Nanobody replacements against an ArsR/SmtB family metalloregulator

The target is an ArsR/SmtB family transcription factor from Thermodesulfobacteriaceae. The site spans helices, strands and loops, and includes the stretch near the target's C-terminus. The binder is a nanobody of 121 residues, numbered sequentially rather than by an antibody scheme. Every structure and outcome described here is computed, not measured.

Target sequence: MDLIRLTKVLKALSDPTRLEIVALLSFRPHCVCELVNIIGFSQPTISRHLQVLTDAGITSFEKSKFFIIYKLSPKDEFTHKILDTLLEELKKQGLYDEIISKTTPNSQFLFQSLKTNTLKEGGSA

Starting nanobody: QVQLVESGGGLVQAGGSLRLSCAASGRAFRVNSLGWFRQAPGKEREFVAVVTSYLSRTDYAHSVKGRFTISRDNAKNTVYLQMNSLKPEDTAVYYCAVIDLTSPDGYKLYWGQGTQVTVSS

This is the structural model for those sequences.
């Protein structure tokens, strides 16, 4: 990790809206439409924030039939450590839980799905 | 590509302890939740434990709560399962898994080859 790359990551994270996006994406993948509704800015504004995060190697996206779905996808270990440290501080300050309460489901959907689903074929590498 | 290698299985007497390890590929490890599943002879593979990629939140199957502890070390790309107070019914092949969230309500599981745990009475 050189200084230029470190600076790009830190600049991408130096924005309240992008911190809220990071928190939401750490919880689960979201489409752009969901982020617009939760955060309350226009779609072009949200898309621009997502582009900054993607260009910094913090997020990635996949195209579904009608949607573009974003997720956290830090490109290296250092970026993951920065994200986890920021999320831990947001949690400590009560900000993480406040942000996550705005999305659905607010429950820990992943854990419940894992406990209740019988595995069928597929999903192995 | 996801590559998962489990280790640490073996034969242990009831009441004993084992610690399983799983080494995983770097990026898939960092960005995803990690879990342990197990399959006893003649049974379907079942969930044991999960730890999230951020904030290290954990959850467990009811049958292992209080006895098993999952943890992850992102620097070593390794997930662990500490198994204490082992019972004969814990005998199974244990699989490390990467849990890749693919949509708001969907996921894919990627498995290792498994490691045998046998608990004798």

Replacements are always in the binder, and each variant is made from and compared with the best design so far, initially the starting nanobody.

What does I99V in CDR3 do?

Prediction: Computed binding goes down sharply, and the starting design stays. I99 only grazes the target's L110 and L114, yet with valine the complex cannot be modelled reliably. Such light contacts do not explain the loss; the extra carbon of isoleucine may help support the loop.

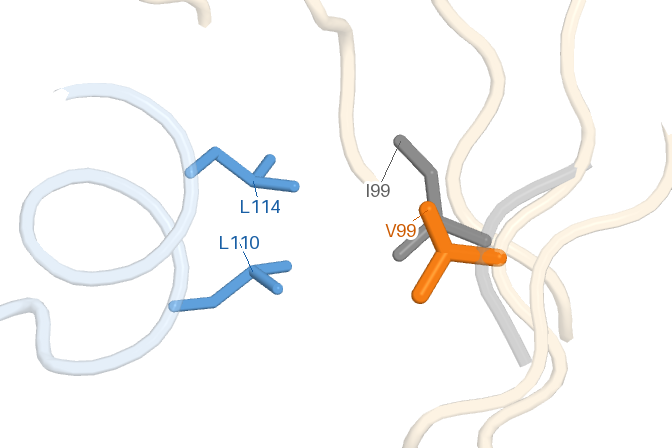
I99V laid onto the earlier design's pose near target L110 and L114, with the old side chain gray, the new one orange and target residues blue. The close-ups each come from a single predicted structure, whose polar contacts are dashed; the discussion ignores those that don't recur across predictions.

What comes of S33D in CDR1 with G106D and K108R in CDR3?

Prediction: The set is predicted to be tolerated, with no clear change, and is not kept. D106 forms a salt bridge with the target's K120, where glycine had no lasting contact. R108 just reaches target E62, and D33 brushes target L110 as serine did. A new charge pair does not guarantee a gain.

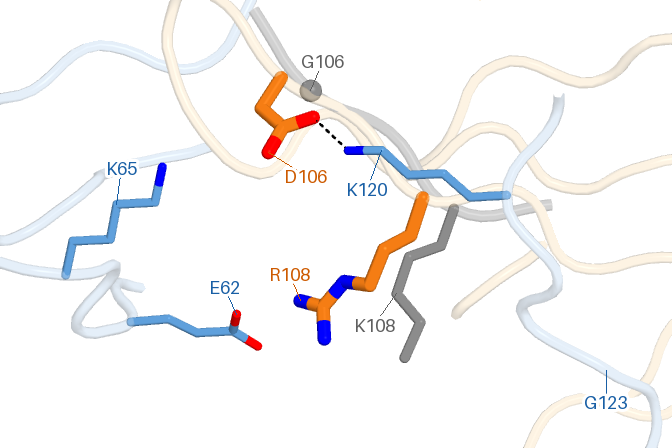
G106D and K108R with target E62, K65, K120 and G123.

How does the design respond to V31I in CDR1, Y54F in CDR2 and L101W in CDR3?

Prediction: The modelled interaction gets stronger, and all three are carried forward. Leucine at 101 lay against the target's P29 and L110; tryptophan also covers F111 and L114. F54 keeps the tyrosine's contacts in the pocket around target L72, H80 and L87, and adds P74. I31 rests on target S73, where valine also met P74. Broader nonpolar contact is a plausible cause, though no replacement can be credited alone.

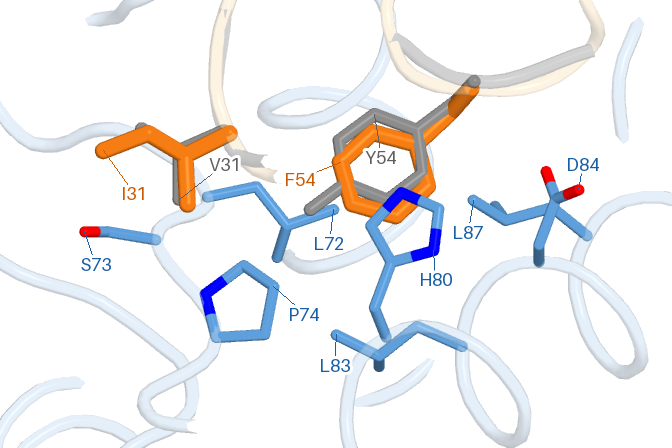
Y54F and V31I with target L72, S73, P74, H80, L83, D84 and L87.

What happens with S33D in CDR1 plus T102I and G106D in CDR3?

Prediction: This combination is computed to be favorable and becomes the best design so far. I102 lightly meets the target's P29, E62, S64 and I69, where threonine reached only I69. D106 again pairs with target K120, and D33 skims F111. Both aspartates appeared in the earlier neutral variant, which makes I102 a candidate for the gain, but the surrounding design has changed too.

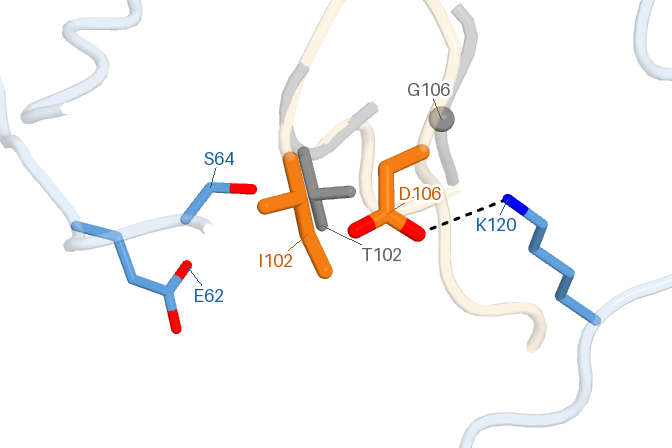
T102I and G106D with target E62, S64 and K120.

What is the effect of I31V in CDR1 with D100L and I102V in CDR3?

Prediction: The variant is predicted to be very damaging and is dropped. Leucine cannot make the salt bridge that D100 forms with the target's K71, and it finds no other partner. V102 retains only a faint contact with target I69, while V31 touches S73 as well as P74. The lost charge pair is a likely contributor, though it is not tested alone.

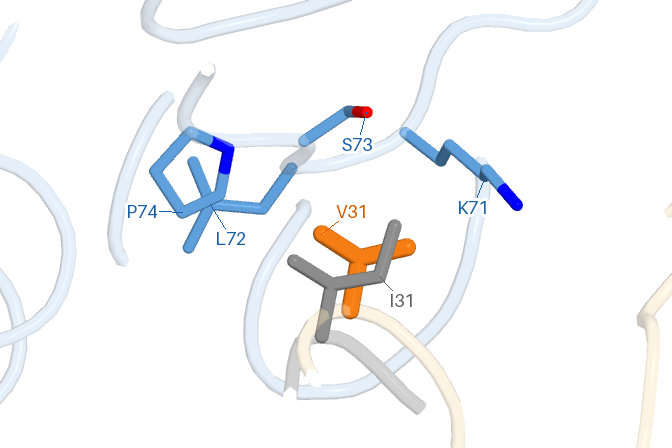
I31V with target K71, L72, S73 and P74.

How do D105F, Y107L and K108T, all in CDR3, fare?

Prediction: The modelled interaction gets much weaker, so none is kept. Y107 lies across the target's S113, L114 and K120, whereas leucine holds only S113. F105 meets target F109 but gives up the backbone hydrogen bond from D105 to K120. T108, like lysine, hardly reaches K120. The loop seems to lose hold of the target's tail, and binder R27 also loses its hydrogen bonds to target S73.

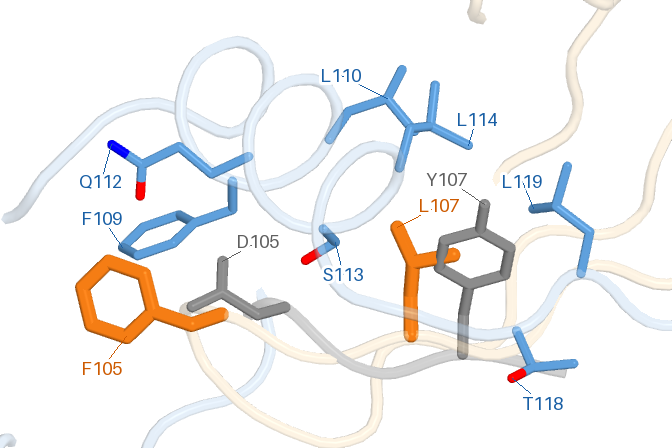
Y107L and D105F with target F109, L110, Q112, S113, L114, T118 and L119.

What does L109A in CDR3 do?

Prediction: Computed binding goes down, and leucine stays. L109 rests against the target's L119 and forms backbone-to-backbone hydrogen bonds with K120 and G122. Alanine keeps only the link to G122, and binder F37 loses target L119 as well. The leucine side chain probably holds the tail where the backbones can pair.

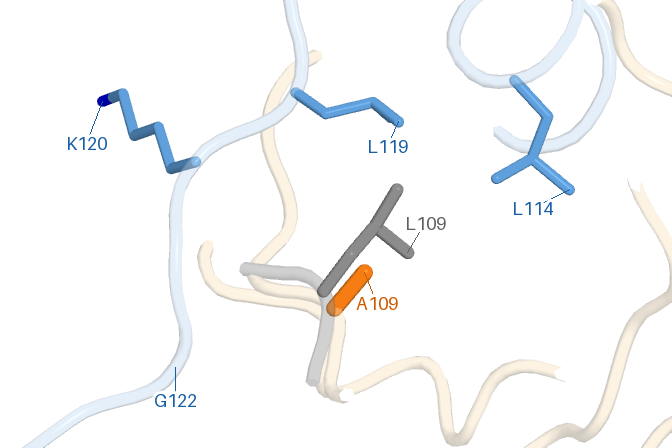
L109A with target L114, L119, K120 and G122.

What follows from N32D in CDR1 with T52M and F54L in CDR2?

Prediction: Together they are computed to be unfavorable and are set aside. L54 still occupies the pocket but no longer reaches the target's S26 or P74, suggesting that an aromatic ring fills it better. M52 contacts target F111 as threonine did, and D32 loses a marginal contact with K71. Binder R27 also lets go of target S73 and P74.

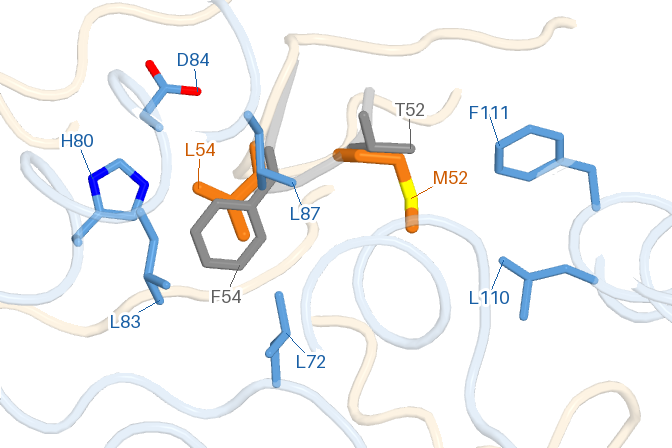
F54L and T52M with target L72, H80, L83, D84, L87, L110 and F111.

What about N32H in CDR1 with D105Y and L109R in CDR3?

Prediction: This set is predicted to be very harmful and is not adopted. R109 loses both the leucine's contact with the target's L119 and its backbone bonds, as might be expected of a charge at a nonpolar spot. Y105 trades the backbone bond to target K120 for contact with F109, as phenylalanine did. H32 has no stable target partner.

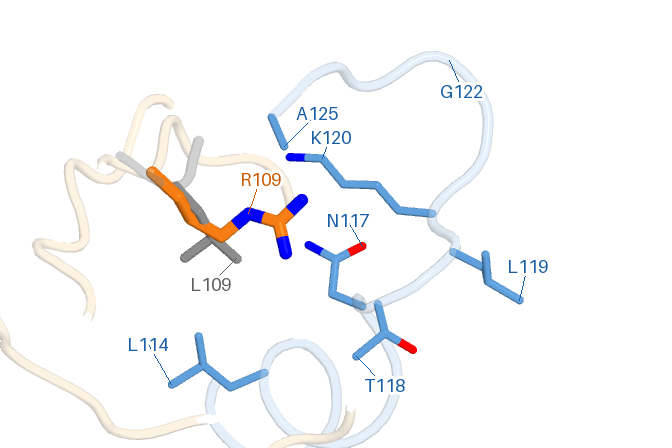
L109R with target L114, N117, T118, L119, K120, G122 and A125.

How does the design take I31V in CDR1 with W101Y and I102T in CDR3?

Prediction: Computed binding falls steeply, and the best design so far stands. Y101 keeps the target's P29 and L110 but misses F111 and L114, so a single ring appears too small to span the patch. T102 loses light contacts with target P29 and E62, and V31 adds S73 to P74. The blame cannot be divided among the three.

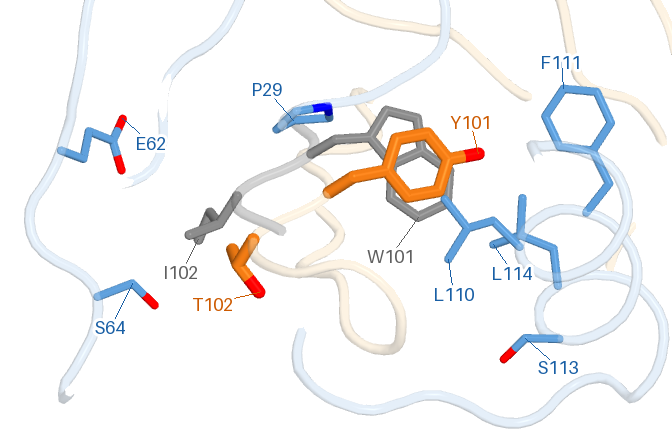
W101Y and I102T with target P29, E62, S64, L110, F111, S113 and L114.

What do R27D in CDR1 and W101K and P104D in CDR3 bring?

Prediction: The modelled interaction gets weaker, and the variant is discarded. R27 hydrogen-bonds to the target's S73 and P74, while the short, acidic D27 makes no lasting contact. K101 keeps target P29 and bonds to the backbone of F27, but abandons L110, F111 and L114. D104 sits against target R28 as proline did. The losses at 27 and 101 are the likelier causes.

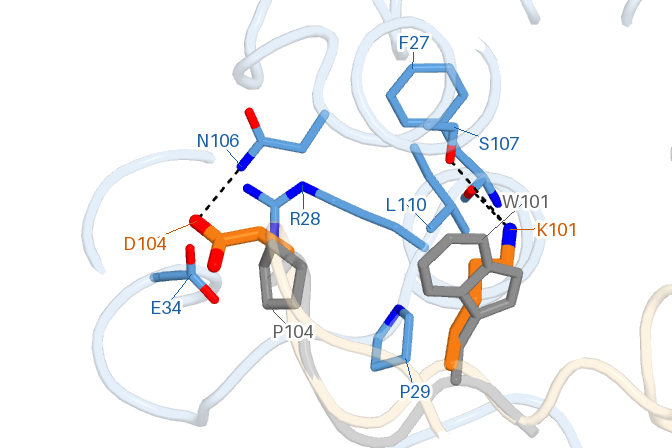
W101K and P104D with target F27, R28, P29, E34, N106, S107 and L110.

What results from I31M in CDR1 with I99F and P104F in CDR3?

Prediction: The three are computed to be highly unfavorable and are left behind. The original residues contact the target's P74, L114 and R28, respectively. The variant has no trustworthy modelled arrangement, so new contacts cannot be read. With the valine result, this hints that position 99 needs a particular shape, although the other replacements could be responsible.

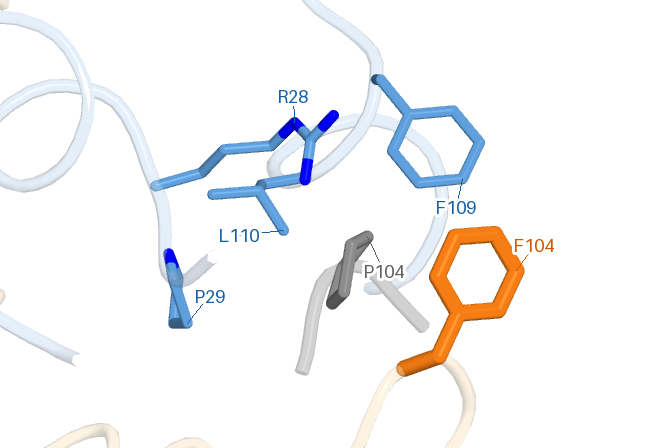
P104F laid onto the earlier design's pose near target R28, P29, F109 and L110.

What does W101D in CDR3 do?

Prediction: It is predicted to be severely damaging, and tryptophan stays. Aspartate keeps the target's P29 but loses L110, F111 and L114, and binder D105 loses its bond to target K120. This single replacement shows that position 101 matters, presumably because a small charged group cannot cover a broad hydrophobic surface.

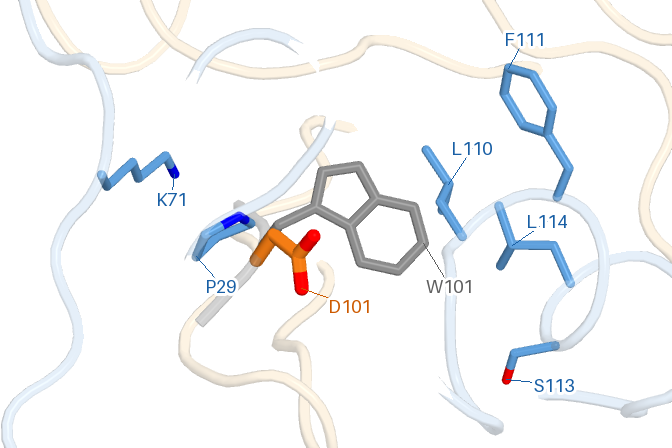
W101D with target P29, K71, L110, F111, S113 and L114.

What does L109N in CDR3 do?

Prediction: The modelled interaction becomes far weaker, so leucine is retained. Asparagine loses the target's L119 and the backbone bonds to K120 and G122, and merely brushes L114. The nanobody settles in a different position, and its R27 loses target S73 and P74. Since asparagine is close to leucine in size, nonpolar character seems to matter here.

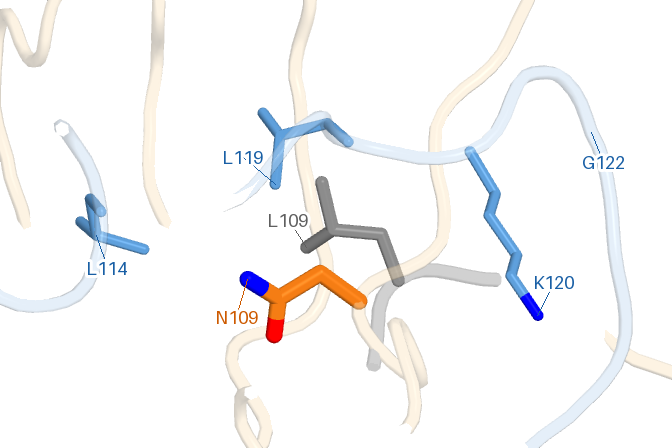
L109N with target L114, L119, K120 and G122.

What comes of S53A in CDR2 with S103T and K108R in CDR3?

Prediction: The set is predicted to be advantageous and is carried forward. R108 forms a salt bridge with the target's E62, where lysine only skimmed K120. A53 has no hydroxyl but hydrogen-bonds to target H80 through its backbone. T103 gives up serine's faint contacts with target P29, S64 and I69. The new charge pair may help, although R108 barely reached E62 in the earlier neutral variant, so its value may depend on its surroundings.

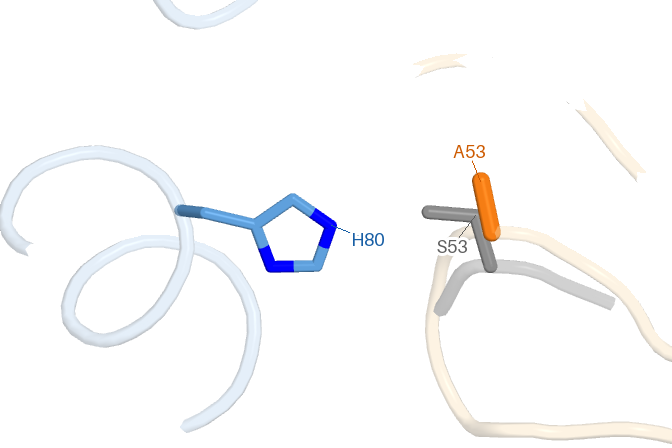
S53A with target H80.

What does T52S in CDR2 do?

Prediction: Computed binding goes up, and serine joins the best design so far. Threonine lies against the target's F111, while serine only grazes it, and binder Y107 loses a hydrogen bond to the backbone of target S113. These contacts do not explain the gain. Removing a methyl group may ease crowding near F111.

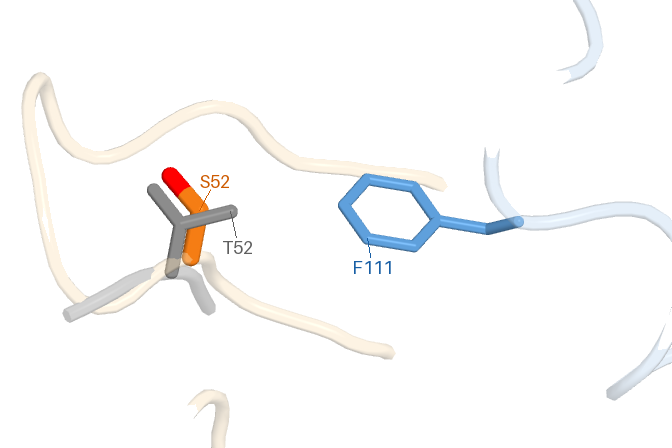
T52S with target F111.

What happens with F54Q in CDR2 plus P104W and D106E in CDR3?

Prediction: The variant is predicted to be strongly harmful and is not kept. Q54 holds the target's L72 and L87 but loses S26, P74 and H80, consistent with a pocket that prefers a ring. W104 keeps target R28 and P105 but lacks the backbone bond from P104 to S113. E106 forms a salt bridge with target K65, where D106 only brushed K120, but this does not rescue the set.

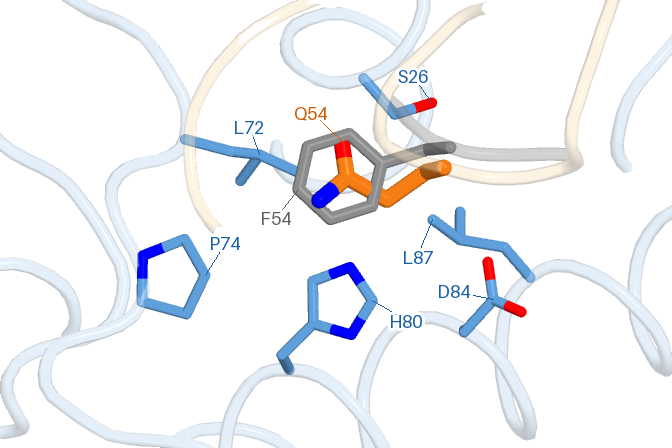
F54Q with target S26, L72, P74, H80, D84 and L87.

The best design overall carries V31I, S33D, T52S, S53A, Y54F, L101W, T102I, S103T, G106D and K108R. Its predicted binding is far stronger than that of the starting nanobody, and its interface is modelled with confidence.

Final nanobody: QVQLVESGGGLVQAGGSLRLSCAASGRAFRINDLGWFRQAPGKEREFVAVVSAFLSRTDYAHSVKGRFTISRDNAKNTVYLQMNSLKPEDTAVYYCAVIDWITPDDYRLYWGQGTQVTVSS

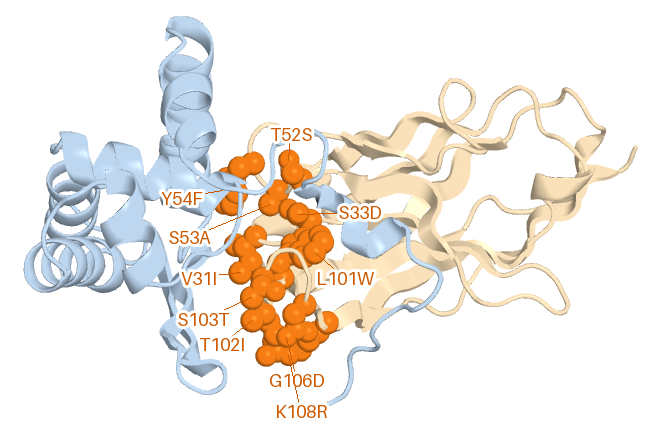
The whole final complex, with the target pale blue, the binder pale orange and side chains that differ from the start as orange spheres.

What does this target want from a binder?

The predictions favor well-fitted hydrophobic side chains. Single replacements support tryptophan at 101, over the target's P29, F111 and L114; isoleucine at 99, beside target L114; and leucine at 109, which joins framework F37, R45 and W111 around target L119. They also favor a small serine at 52.

Evidence from combined replacements is less certain. It favors phenylalanine at 54 in the pocket around target L72, H80 and L87, tyrosine at 107 across target S113, L114 and K120, and isoleucine at 31 and 102. Among polar contacts, it favors keeping R27 for target S73 and P74, D100 for target K71, and D105 for its backbone bond to target K120, with arginine at 108 possibly helpful.

The predictions argue against small or polar residues at 101 and 109 and against changing I99, and more tentatively against nonaromatic residues at 54 and aromatics at 104 or 105. An added salt bridge is not in itself enough to raise computed binding.